Side-chain replacements in a minibinder against a Bacillales helicase domain protein

The target was a DNA/RNA helicase domain-containing protein from Bacillales. Its site comprised an aromatic-rich stretch near the N-terminus, neighbouring strands and two helices. The binder was a helical chain of 86 residues. All structures and outcomes here were computed, not measured.

Target sequence: MEETGNFNGWDKQAFEFKVLDTPQEVYVKVKEKNDEGYNARMLAGYAWDWTSQKQGNGNGEINDVKIPEHHFSMPWNARSLSTTWAIKADGINQIGCVHTSQGLEFDYVGIIIGNDLTYDNASGYLYADYSEYKDKMGKRGLKNDNEQLTELVKNVYKTLLSRGMKGCYVYCRDKKLEAYLKERLALVSGS

Starting binder: SSVEMKEEIKEIKREMKRFLTNTNTNYSDDEVVDFLSEIIDVLNDADDEDDREFLQRALTRFMRIIVAFSDVDPKVVLRRLKRRFR

Modelled complex:
Amino acid sequence: MEETGNFNGWDKQAFEFKVLDTPQEVYVKVKEKNDEGYNARMLAGYAWDWTSQKQGNGNGEINDVKIPEHHFSMPWNARSLSTTWAIKADGINQIGCVHTSQGLEFDYVGIIIGNDLTYDNASGYLYADYSEYKDKMGKRGLKNDNEQLTELVKNVYKTLLSRGMKGCYVYCRDKKLEAYLKERLALVSGS
Amino acid sequence: SSVEMKEEIKEIKREMKRFLTNTNTNYSDDEVVDFLSEIIDVLNDADDEDDREFLQRALTRFMRIIVAFSDVDPKVVLRRLKRRFR
Repeated sequence: MEETGNFNGWDKQAFEFKVLDTPQEVYVKVKEKNDEGYNARMLAGYAWDWTSQKQGNGNGEINDVKIPEHHFSMPWNARSLSTTWAIKADGINQIGCVHTSQGLEFDYVGIIIGNDLTYDNASGYLYADYSEYKDKMGKRGLKNDNEQLTELVKNVYKTLLSRGMKGCYVYCRDKKLEAYLKERLALVSGS
Repeated sequence: SSVEMKEEIKEIKREMKRFLTNTNTNYSDDEVVDFLSEIIDVLNDADDEDDREFLQRALTRFMRIIVAFSDVDPKVVLRRLKRRFR
């Protein structure tokens, strides 16, 4: 007798991956999981200038991540929480980065993808935007090497997604990327 | 045995971490199909409900993350898995 039943069931709700239409929806989902007792946090890559690195008191009073089209803003990588962000209650209101989440595992992650990554309908490939990628040191030498920049940016988001063990909720600022992810995830959801 | 299953799950955790934290997003269809097949094989032998839940989650998690941010063709991977575990 062939034991293949789990192949047919592997696409149940064992790992939740949802692409949501607004950053507020991502925050609400992450907050709900956190309130239910799960380890859940918000993450973002290097798509905004880190203004609070050198300004303010470092207590999360400056909202580095800004999405004006949705009236959404949150602090990113606040200095006062850098070592306690994952465990303190106030950490839910701070967006972590790849470094503050390094080596950590969460039950759920909410991921805000900025304009540093897009999808090009004409070529059918993901495409990084050099001017929108804000890690100046990390992109040094890549202004004319979009393939390497795109691999760098894709790897940032893959790494952020990997921090969620039970699920992830994703908002894409770029609508073409949103559609791309929804379509590719739908290909593996219906089994 | 329970000890052997726990060692297999530990190996899957290590391989999953290696795949997902690798700085390279160029995966071959073969290595993706082979790893997914390994998870399915271990899942088919698992008796413990917590082990089965972990393995079902690992399978779904790996496939969805890979589909999102790699060049792997999910239709090809799924077809090959269905043939292997028919």

Trial 1. The binder received L43E and R61L. L43 had grazed target N6, while R61, on the third helix, lay against target F15 and M165 and hydrogen-bonded to the backbone of S162 and G164. The variant was predicted to bind less tightly than the starting design. E43 hydrogen-bonded to target N8, L61 touched only S162, and the binder moved. Leucine's side chain cannot donate hydrogen bonds, a possible cause, though neither replacement was isolated.

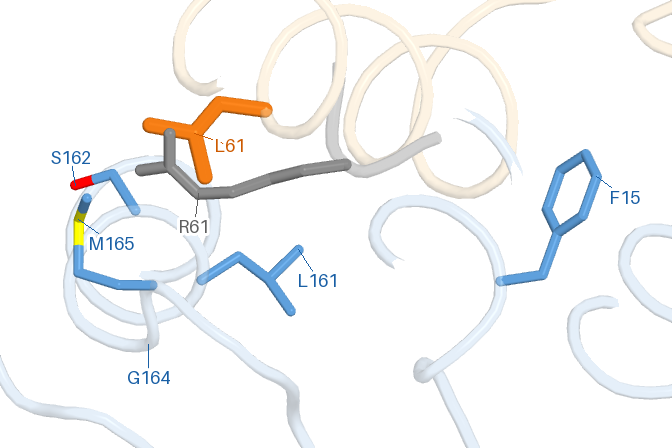
Binder R61L near target F15, S162, G164 and M165, with the old side chain gray, the new one orange and target residues blue. The close-ups each come from a single predicted structure, whose polar contacts are dashed; only those that persist from model to model count as bonds in the text.

Trial 2. R61L was paired with S70N, at a binder loop residue whose backbone bonded to target R184. This binder was a weaker predicted hit than the starting design. N70 kept that bond, and L61 touched target S162 and M165 without hydrogen bonding. Suspicion fell on R61L, which both trials shared.

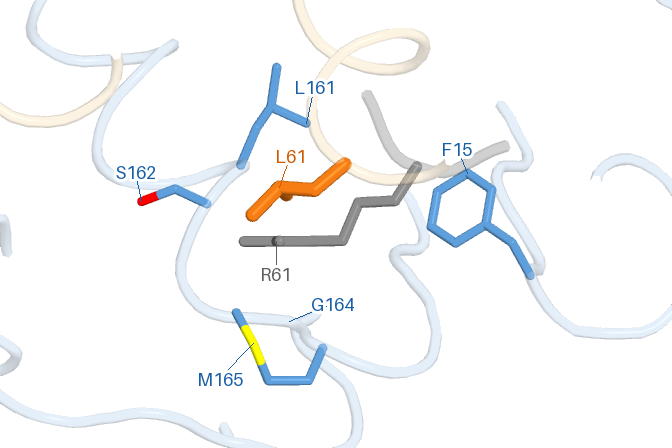
Binder R61L with target F15, L161, S162, G164 and M165.

Trial 3. R61E came with F69H, at the end of the binder's third helix, where F69 sat among target L117, Y157, L161 and L181. Binding was computed to be far weaker than for the starting design. No reliable placement emerged, so contacts could not be read. A negative charge facing backbone carbonyls and a polar ring in a hydrophobic pocket were both plausible liabilities.

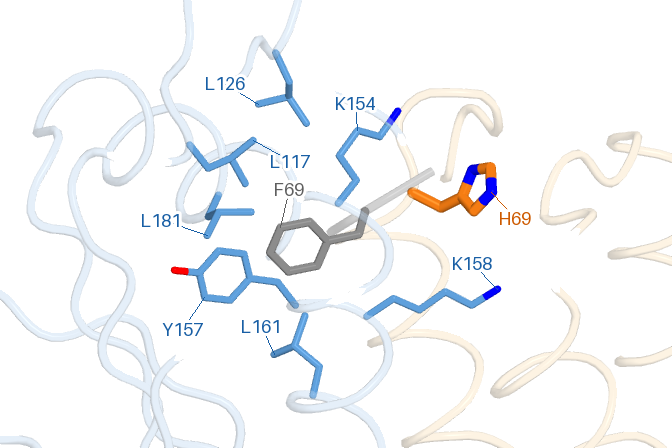
Binder F69H with target L117, Y157, L161 and L181.

Trial 4. R61N alone replaced the binder arginine that bonded to target S162 and G164. The variant was expected to bind less tightly than the starting design. N61 merely touched S162, and the binder settled differently. Asparagine can donate hydrogen bonds but probably lacked the reach.

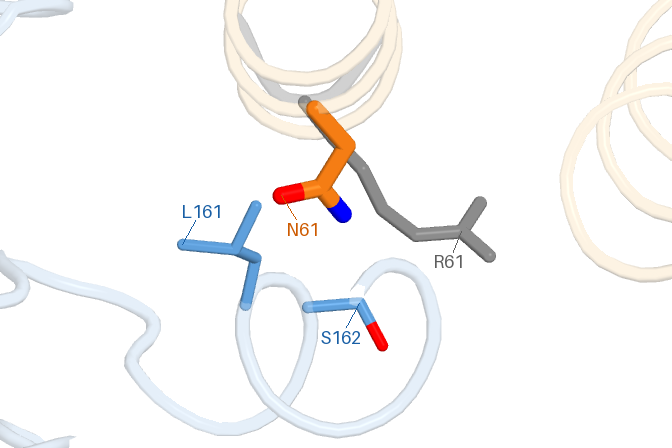
Binder R61N with target L161 and S162, the old binder overlaid on the new pose.

Trial 5. R86T changed the binder's last residue, which had no lasting contact with the target. The result was a predicted hit comparable to the starting design. T86 also stayed clear, consistent with a position outside the interface, and was not kept.

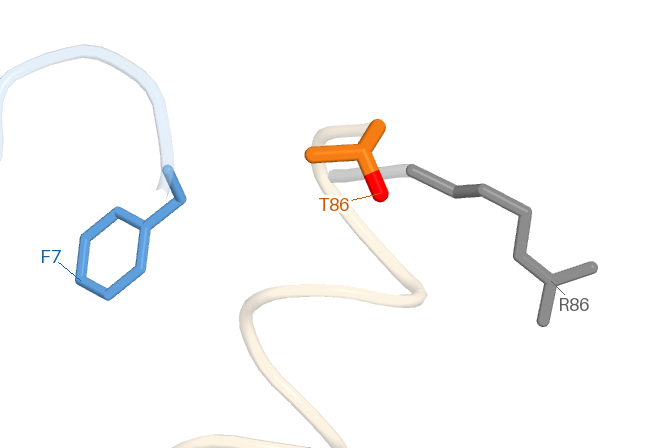
Binder R86T with target F7.

Trial 6. R61Y put an aromatic ring where the binder arginine had lain against target F15 and M165. Modelled binding was weaker than for the starting design. Y61 touched M165 and bonded to the S162 backbone, but lost F15 and G164. The binder shifted, and its first helix lost contacts with target K158 and S162. Bulk and a hydroxyl apparently could not stand in for arginine's flexible, multiply bonding side chain.

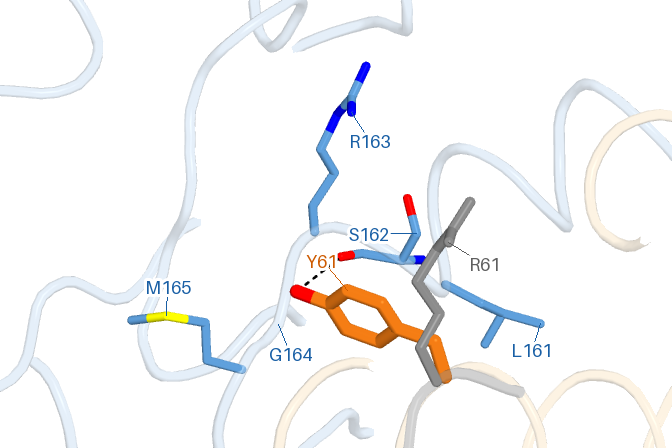
Binder R61Y with target S162, G164 and M165, the old binder overlaid on the new pose.

Trial 7. L59E, R61M and R64Y all fell on the binder's third helix. L59 had rested on target W10, R61 had bonded to S162 and G164, and R64 had bonded to the F15 backbone while touching F17 and L185. The variant was predicted to bind less tightly than the starting design. E59 hydrogen-bonded to W10 and Y64 reached target V188, but positions 61 and 64 lost their hydrogen bonds. Losing R61 might alone have sufficed, leaving the other replacements unjudged.

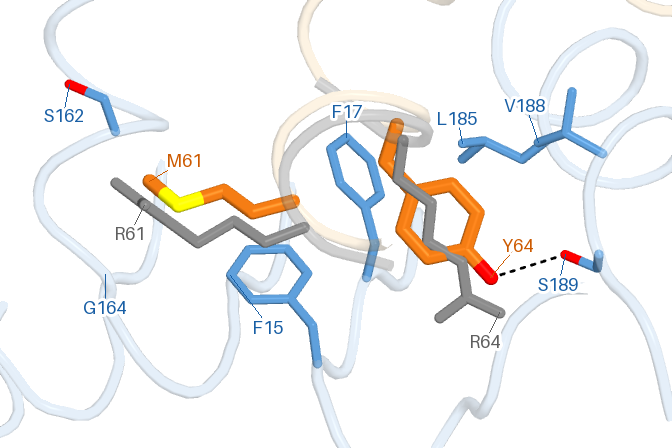
Binder R64Y and R61M with target F15, F17, S162, G164, L185 and V188.

Trial 8. The binder received K13R, in the first helix away from the target, and F69M, in the pocket of target L117, Y157, L161 and L181. It was a stronger predicted hit than the starting design and became the best design so far. M69 kept those neighbours and added target K158, while R13 made no steady contact. Flexible methionine perhaps fitted the pocket better than a rigid ring, though it was not tested alone.

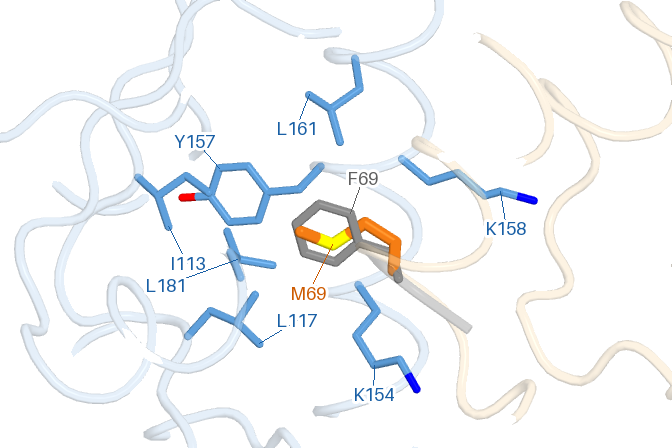
Binder F69M with target L117, Y157, K158, L161 and L181.

Trial 9. T23P altered the loop after the binder's first helix, where T23 had brushed target N155. Binding was computed to be stronger than for the best design so far, and the replacement was carried forward. P23 only skimmed target E151 and N155, so its contacts did not explain the gain. Proline may have stiffened a loop whose other residues bonded to the target.

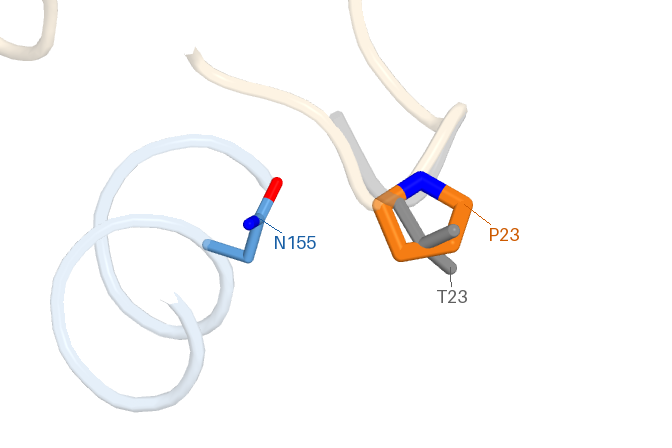
Binder T23P with target N155.

Trial 10. N22G was combined with Q56S. Binder N22 had bonded through its backbone to target K158, and Q56, on the third helix, had lightly touched target D11 and A14. The variant was expected to bind about as well as the best design so far and was not kept. G22 preserved the bond, which needed no side chain. S56 bonded to the target G9 backbone, but binder N24 lost its bond to target N155, perhaps offsetting this.

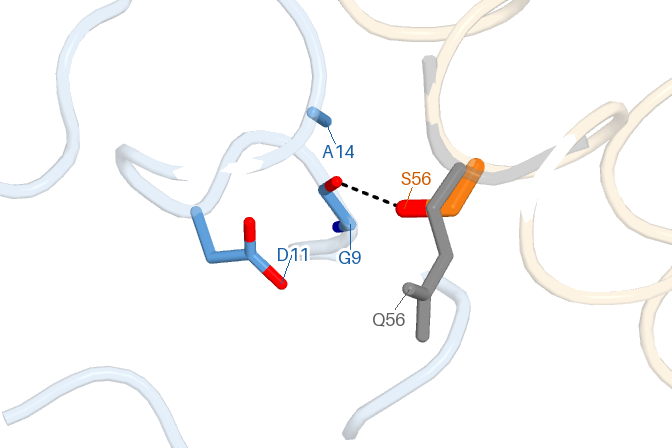
Binder Q56S with target G9, D11 and A14.

Trial 11. The binder received T60I, M69W and P74Y. T60 had bonded to the target D11 backbone, M69 had filled the pocket by L161, and P74, on the fourth helix, had rested on target L187. This was a far weaker predicted hit than the best design so far. I60 lost its hydrogen bond, W69 spread to target I113, L126 and K154, and Y74 bonded to the L187 backbone. Binder N24 and T25 lost contacts. Tryptophan may have crowded the pocket, but no single cause was established.

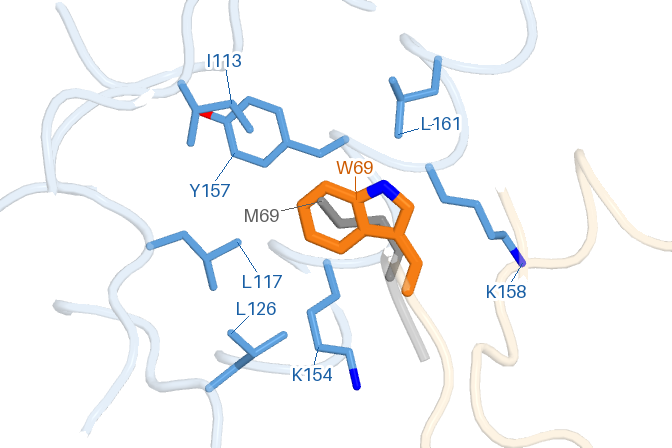
Binder M69W with target I113, L117, L126, K154, Y157 and L161.

Trial 12. Q56S, L59A and R64M changed the binder's third helix. Q56 had grazed target D11 and A14, L59 had touched F7 and W10, and R64 had bonded to the K12 and F15 backbone beside F17 and L185. Modelled binding was stronger than for the best design so far, and all three were carried forward. S56 bonded to the target G9 and D11 backbone, and M64 lay against target F17, L185 and V188. A59 still touched W10, now joined by binder I40 and L43. Alanine plausibly made room for that tryptophan while methionine suited the hydrophobic patch, but the credit could not be divided.

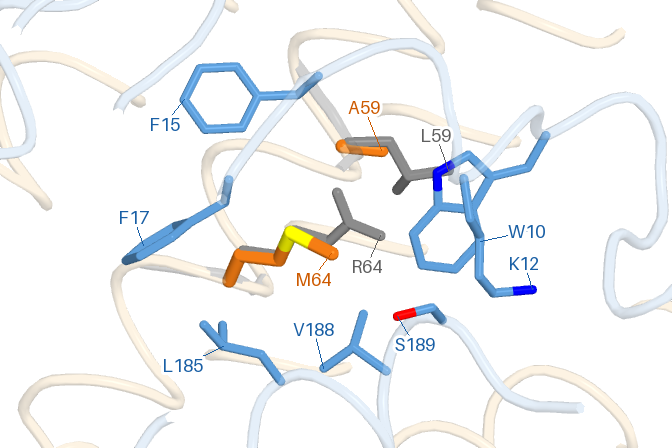
Binder R64M and L59A with target W10, F17, L185 and V188.

Trial 13. P74L replaced the binder proline resting on target L187. The variant was predicted to bind about as well as the best design so far and was not kept. L74 also reached target R184 and V188, while binder N24 lost its bonds to target N155 and K158. The extra hydrophobic contact may have been cancelled by changes in that loop.

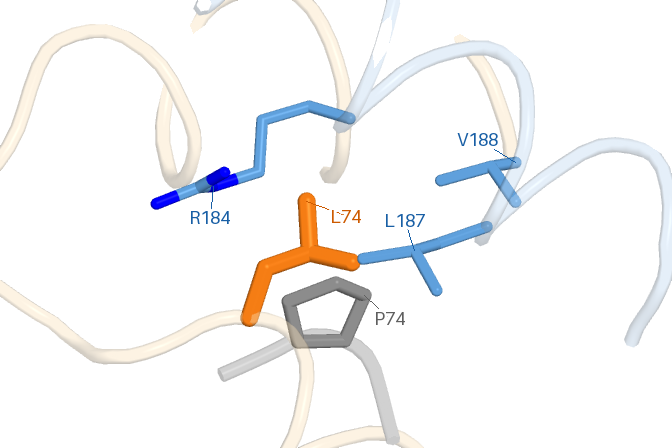
Binder P74L with target R184, L187 and V188.

Trial 14. The binder received N24R, R57D and T60Q. N24 had bonded through its backbone to target N155 and K158. R57 had bonded to the A14 backbone and touched F15 and K166, and T60 had bonded to W10 and D11. This was a weaker predicted hit than the best design so far. R24 kept its bonds, D57 touched only A14, and Q60 was left bonding to the F15 backbone. The looser hold on the target's N-terminal loop was the likely cost.

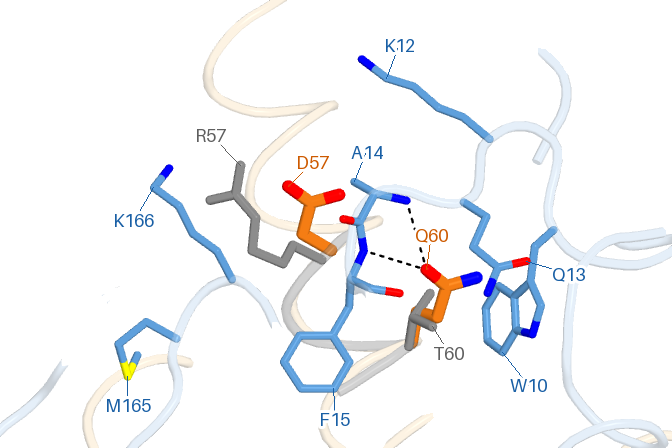
Binder T60Q and R57D with target W10, A14, F15 and K166.

Trial 15. V42A, S56Q and R61Q were made together. Binder V42 had no regular target contact, S56 had bonded to target G9 and D11, and R61 to S162 and G164. Binding was computed to be weaker than for the best design so far. A42 stayed clear, Q56 lost its bonds, and Q61 kept target F15 and G164 but not S162 or M165. Either glutamine could have contributed; like every other replacement at 61, Q61 reproduced only part of arginine's contacts.

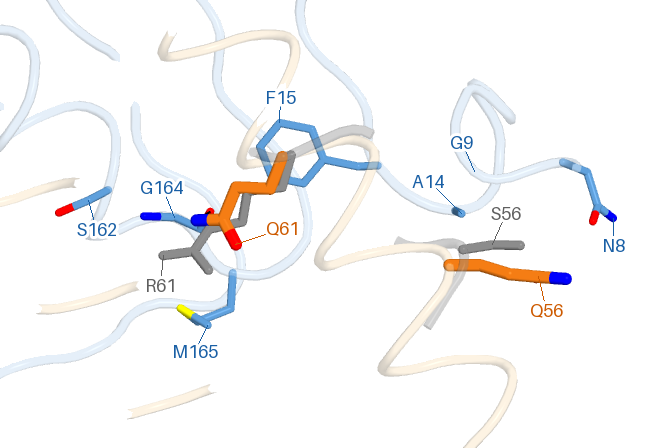
Binder R61Q and S56Q with target G9, A14, F15, S162, G164 and M165.

The overall best design came from trial 12 and carried K13R, T23P, Q56S, L59A, R64M and F69M. It was predicted to bind far better than the starting design, with a confidently modelled interface.

Final binder: SSVEMKEEIKEIRREMKRFLTNPNTNYSDDEVVDFLSEIIDVLNDADDEDDREFLSRAATRFMMIIVAMSDVDPKVVLRRLKRRFR

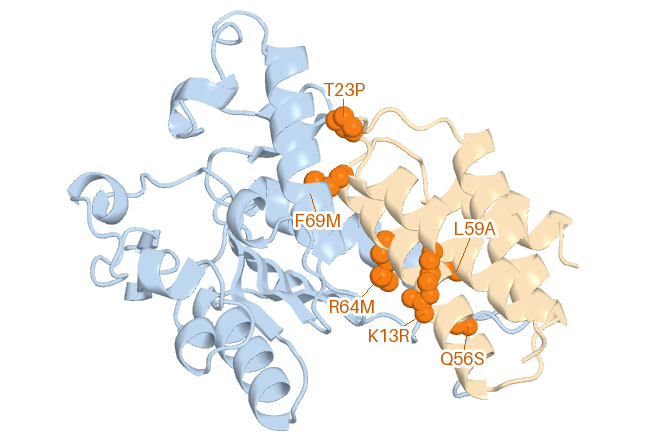
The final complex, with the target pale blue, the binder pale orange and side chains that differ from the start as orange spheres.

The predictions favored an interface centred on the binder's third helix. The clearest preference was arginine at 61, bonding to the target S162 and G164 backbone and lying against F15 and M165. With less certainty, since they were tested in combination, they favored methionine at 69 in the pocket by target L161, methionine at 64 against target F17, L185 and V188, and alanine at 59 beside target W10. Small hydroxyl side chains at 56 and 60, with arginine at 57, held the target's N-terminal loop. Proline was favored at 23, in the binder loop that bonded to target E151, K154, N155 and K158. The predictions argued against replacing R61 and, more tentatively, against histidine or tryptophan at 69 and against giving up the hydrogen bonds of binder R57 and T60.